Designing a minibinder against BtuD

The target is the vitamin B12 import ATP-binding protein BtuD from Vibrio cholerae serotype O1.

Target sequence: MIRVNSLQVDSRLLPLSLQANAGEVWHVIGPNGCGKSTLLAALAGMIPFSGSVQVDGLDVSQASLSELARHRAYLAQNNKPSFQLHVFQYLALSVPANVALECSEVASEIDQISRLLNIDDKLHRSIHQLSGGEWQRVRLAGSCLQVSPVLNPSARLLIWDEPAAPLDIAQESLLYRLIERMAGQGLTVIMANHDLNRTLRHADQVLLLSRGVLYRAGSAKEVLTQEVLQSVFGTSIRRVELEGHPHLLFD

Starting binder sequence: SALRAEFRRLAEAVFGDEPISEEFLEEFAEFFSEFRGDDFDLDEDDEESAEEVFEMAEKLERYKERQDR

A model of the two together, with the target as the first chain:
């Protein structure tokens, strides 16, 4: 259970509250600059905040950073460092600190996760030789290692800031299958997302932010209505049924 | 500080013996903090964090040698 009470970050994010259950997928949506990344960074304990954030009763503001690392992983918006690393070095850095790299479970988890994300043939490449989509899949693999039930059974929360942004259509489908798998293992997933049709299809709960304020919260179908989306995004939006599923059309 | 010195050693273990600029070191520490869930202040004396960073450098060197075989 993720419990947030009156979370505020200066003037960038006004007070908001939420409770997220194990296995739920939450999407944070809204116009650029509305506070999505600020909310995620605060939930991860990476920036100071007022109010409270608890991860299975662990108070994020009071916990040591090593305690936080055993309970959550945080993937900030896409950022490639200027320095060179090989992919295998990146993945080794992603293994939980309390796990010996010599452990056979590490080798098998790296192999399994790298195959799931189609990066198993790239382990000896430099990260600067990778396409944007390949790099993102390596970053996602690292995040999966941090919350692996084999390597980190205490993990509860996965925080991803726009994980699909550099991915093509097929890679995005792979990402959503991966999210479903991790939520099925009992993780709570909270992610920022721009593709509202993906949110409508995949999110259990939605937080719609506008200008640093929580504008609406609820199920995807309750939040992603024409009225609500037109009010926040200021554009013509229609919601239609196609083959038994709702879809959004944008002008 | 001791933490800054250990981060320099970690960066040297990963990238070789080339001189590491202070700007590079700050970027590397910020990048590394994402994996640890820690917020490192390179200007503070924090021997416990410095020991953790030292141990990670040793682990990566052994892991790299195994991969090169």

Every statement about binding here is a prediction drawn from scoring a modeled interface, so structures and outcomes alike are computed rather than measured.

What happens when the starting binder takes F24L in its second helix and D38H in the following loop? The variant is predicted to bind more tightly. Both positions keep their target partners, F83 and L65 respectively. The backbone of binder V14 gains a hydrogen bond to target Q89, while some packing against target Q84, F88 and A97 is lost. Neither substitution can be credited alone, and both pass into the parent sequence, the best design so far.

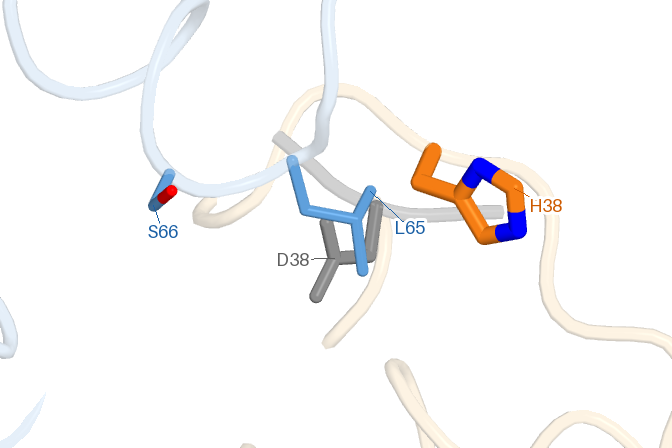
D38H beside target L65 and S66, with the old side chain in gray, the new one in orange and target residues in blue. Dashes in these pictures mark polar contacts in a single prediction; the text counts only contacts that most of the models share.

How does the binder fare with A29V in the second helix and E48F in the third? This variant is inferior by the score and is set aside. Position 29 makes no lasting target contact in either form. The new F48 rests against target S64 and binder R36 gains a backbone hydrogen bond to target R72, but binder Q67 leaves target F88. These mixed changes do not clearly explain the decline.

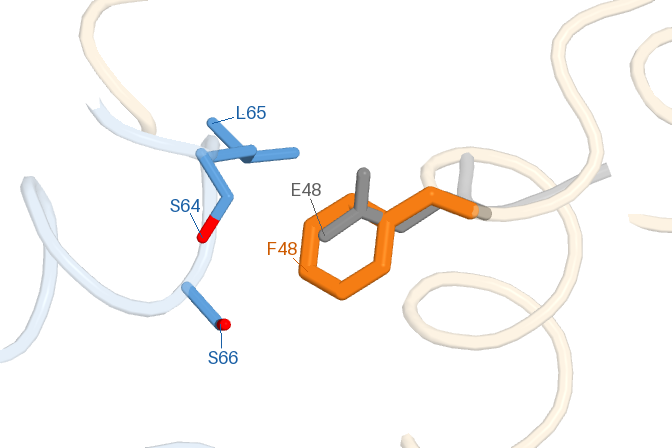
E48F beside target S64, L65 and S66.

What does F28S do in the second helix? It is predicted to destabilize the complex, so F28 stays. The phenylalanine lies against target F83, whereas the serine variant cannot be placed reliably on the target. A small polar side chain probably cannot replace the packing between aromatic rings.

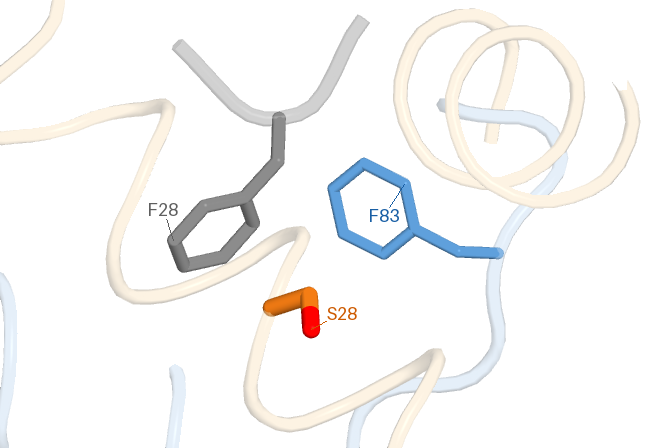
F28S near target F83, with the variant laid onto the parent's pose.

What follows from S33A in the second helix together with Y63F in the third? Predicted binding is about the same, and the parent sequence stands. Position 33 only grazes target M46 either way, and binder V14 picks up target L85. F63 meets target F88, A92 and L101 just as the tyrosine does, suggesting that the hydroxyl is dispensable.

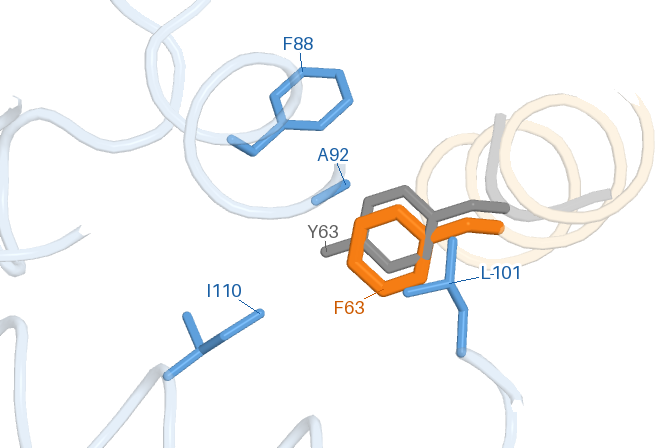
Y63F among target F88, A92, L101 and I110.

How does F32M, in the second helix, compare? It is level with the parent sequence by the score and is not adopted. Methionine keeps the phenylalanine's contact with target L93, so a flexible hydrophobic chain seems to serve about as well as a ring here.

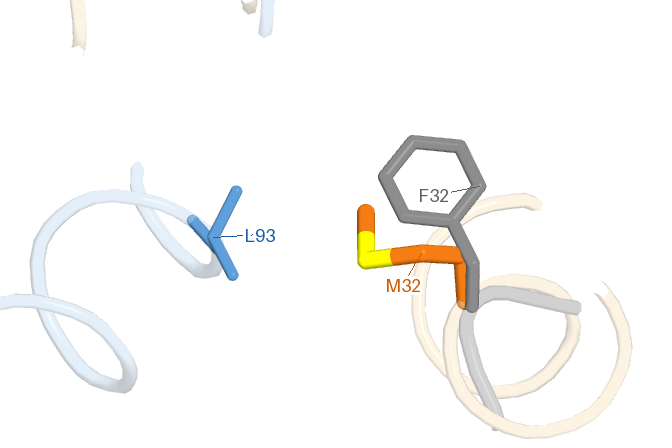
F32M next to target L93.

What if E27R in the second helix is combined with E48F in the third? The variant is predicted to bind far more weakly and is dropped. In the parent sequence, E27 hydrogen bonds to the side chain and backbone of target S82 and leans on target F83, while E48 hardly reaches target S64. The variant has no dependable bound arrangement. Arginine, a hydrogen bond donor, probably cannot take over glutamate's role as an acceptor, though E48F may share the blame.

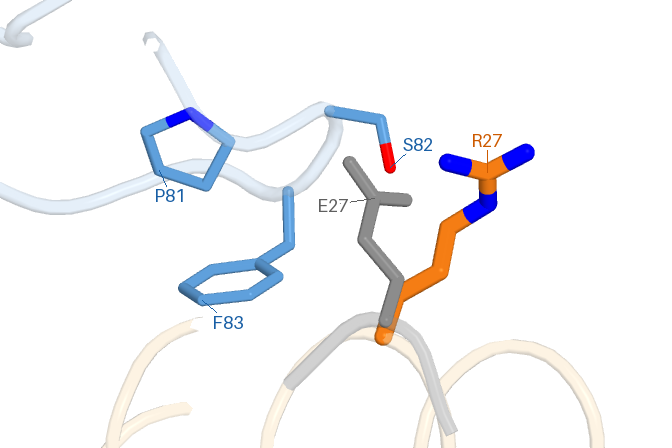
E27R beside target P81, S82 and F83.

What is the effect of R66T and Q67R, near the end of the third helix? The predicted stability of the complex is essentially unchanged, and neither is kept. T66 gives up the arginine's hydrogen bonds to the backbone of target L101 and E102. R67 stays against target F88 and adds a hydrogen bond to target H124. Loss and gain may cancel, or both may matter little.

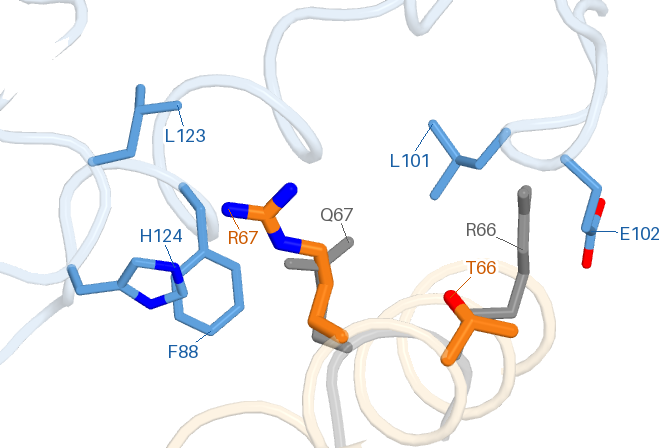
R66T and Q67R with target F88, L101, E102 and H124.

How do F31S and E34N, both in the second helix, affect the complex? They are predicted to destabilize it and are left behind. Binder F31 normally nestles among target P81, F83, L85 and Y90, while E34 only brushes target M46 and Y74. The variant's placement is uncertain, but stripping the ring from that hydrophobic patch seems the likelier cause.

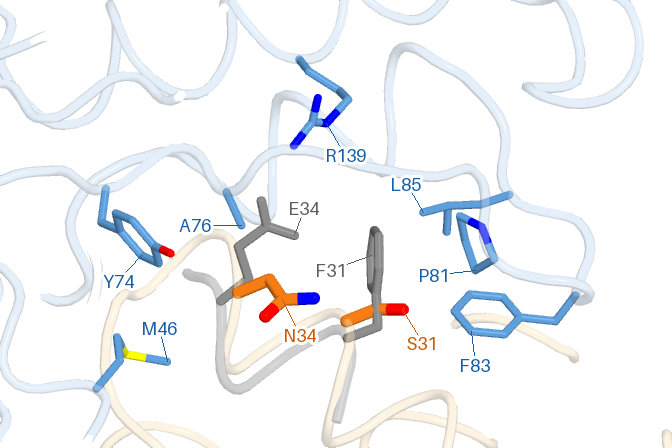
F31S and E34N with target M46, Y74, P81, F83 and L85.

And what about F31I alone? It is inferior by the score, again without a reliable bound structure, so F31 remains. Isoleucine is hydrophobic but shorter and branched close to the backbone. The patch around target F83 and Y90 therefore appears to need the reach or flat shape of a ring as well as its nonpolar character.

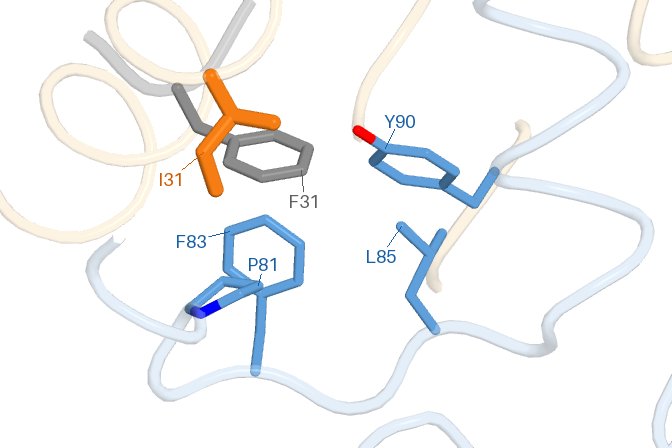
F31I among target P81, F83, L85 and Y90.

What comes of G37D and H38E in the loop after the second helix? The pair is predicted to make binding weaker and is not carried forward. In the parent sequence, the backbone of G37 hydrogen bonds to target R72 and H38 touches target L65. The variant is placed too uncertainly to compare contacts. Glycine may permit a loop shape that aspartate resists, but this variant does not separate the substitutions.

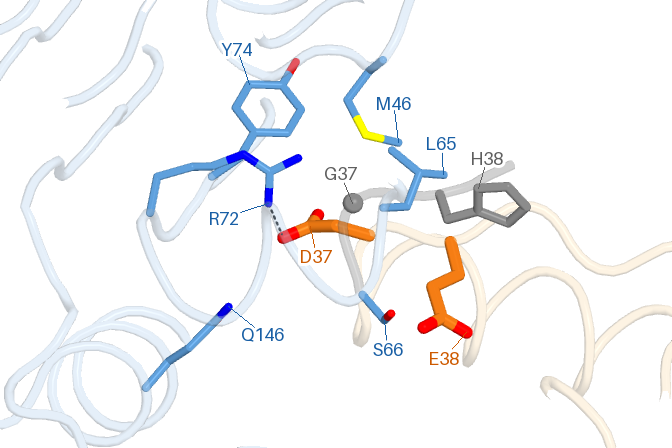
G37D and H38E near target L65, S66, R72 and Q146.

What does F35L do, late in the second helix? The variant is predicted to bind far more tightly and becomes the parent sequence. Leucine retains the contacts with target Y90, L93 and S94, and its backbone gains a hydrogen bond to target Q146. Binder R36 now hydrogen bonds to the backbone of target S94 and V95, and binder E48 settles against target L65. The smaller side chain plausibly lets the helix seat itself better, bringing polar groups within reach of their partners.

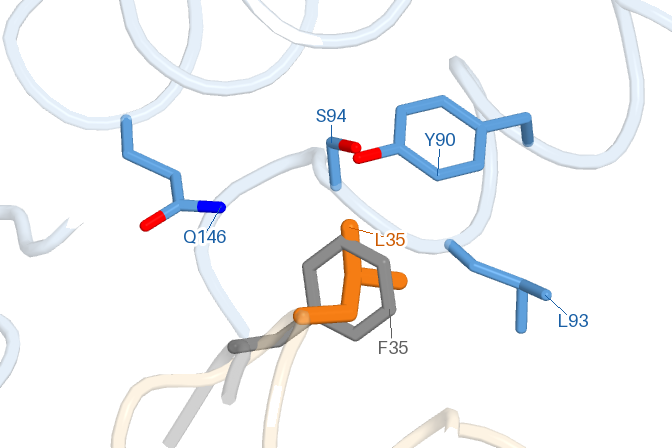
F35L with target Y90, L93, S94 and Q146.

Where do E48D and L60V, both in the third helix, leave the design? It is about even by the score, so the parent sequence is retained. D48 loses the glutamate's hydrogen bonds to the backbone of target L65 and S66, and V60 only skims target L93, where leucine makes firm contact. Binder K59 gains packing with target A97. The lost contacts may be minor or may be offset.

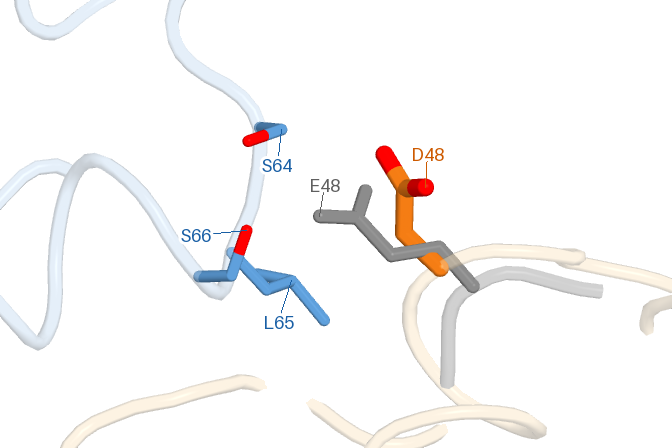
E48D beside target S64, L65 and S66.

How does L24V in the second helix work alongside E48W in the third? This variant is predicted to bind more weakly and is discarded. V24 no longer holds the contact with target F83. W48 lies against target S64 in place of the glutamate's interactions with target L65 and S66, and binder L35 loses touch with target S94. Either the shortening at 24 or the bulk at 48 could be responsible.

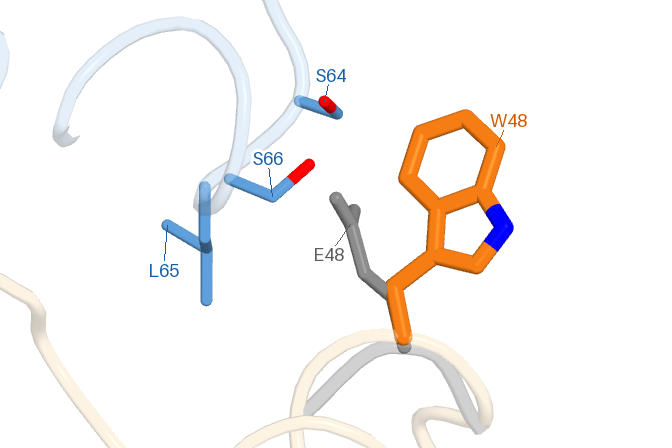
E48W beside target S64, L65 and S66.

What is the result of R62H in the third helix? Predicted binding hardly moves, and R62 stays. The arginine forms a salt bridge with target E102, which histidine scarcely reaches. That charge pair apparently contributes little, as is common when water competes for both partners.

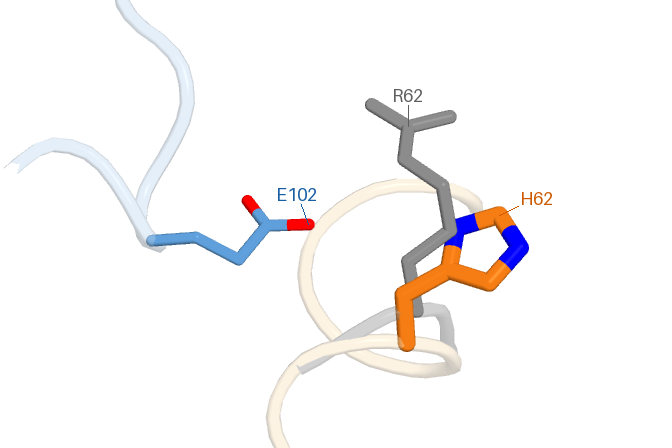
R62H next to target E102.

What happens when H38E in the loop is paired with K59Y in the third helix? The variant is superior by the score, and both substitutions are kept. Position 38 trades target L65 for packing against target S66 and A69, with a hydrogen bond to S66. Y59 gives up the lysine's hydrogen bonds to the backbone of target P96, A97 and V99, but extends its packing from target L101 to A92 and E102.

Elsewhere, binder L10 and F28 gain contact with target L93, while binder E27, R36 and E48 lose some of their interactions. The credit cannot be divided, although the result suggests that G37D was the trouble in the earlier loop variant, which had a different parent.

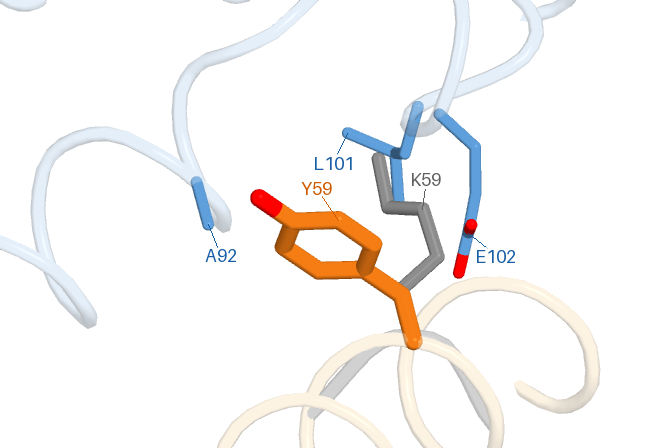
K59Y with target A92, L101 and E102, with the old binder laid onto the new pose.

The best design overall carries F24L, F35L, D38E and K59Y. It is predicted to bind far more tightly than the starting binder, and its interface is modeled with confidence.

Final binder sequence: SALRAEFRRLAEAVFGDEPISEELLEEFAEFFSELRGEDFDLDEDDEESAEEVFEMAEYLERYKERQDR

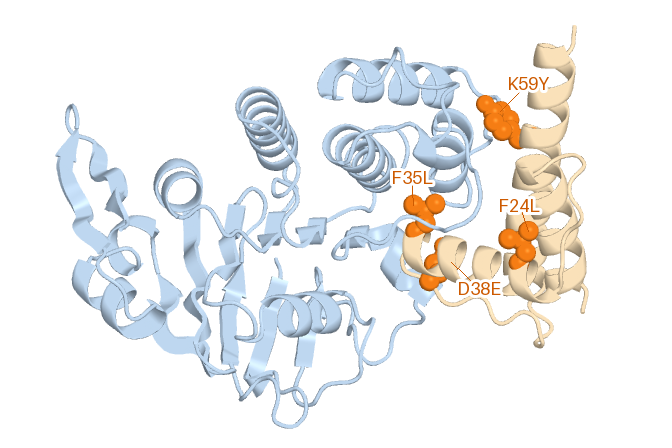
The whole final complex, with the target in pale blue, the binder in pale orange and side chains that differ from the start as orange spheres.

Against this target, the predictions favor a hydrophobic face on the binder's second helix, covering target F83, L85, Y90 and L93. Phenylalanine is preferred at binder positions 28 and 31, while 32 accepts methionine too. At 35, leucine in place of phenylalanine gives the clearest predicted gain from a single substitution, so the best size depends on the position. Leucine at 24, glutamate at 38 and tyrosine at 59 also belong to favored variants, though none is tested alone.

Around that face, the predictions favor keeping binder E27 for hydrogen bonding to target S82, and a glycine at 37 whose backbone reaches target R72. Binder positions 62, 63, 66 and 67 appear more tolerant. The substitutions to avoid are serine at 28 and smaller, nonaromatic residues at 31. On the less direct evidence of paired substitutions, the predictions also disfavor arginine at 27, aspartate at 37, valine at 24 and large aromatic side chains at 48.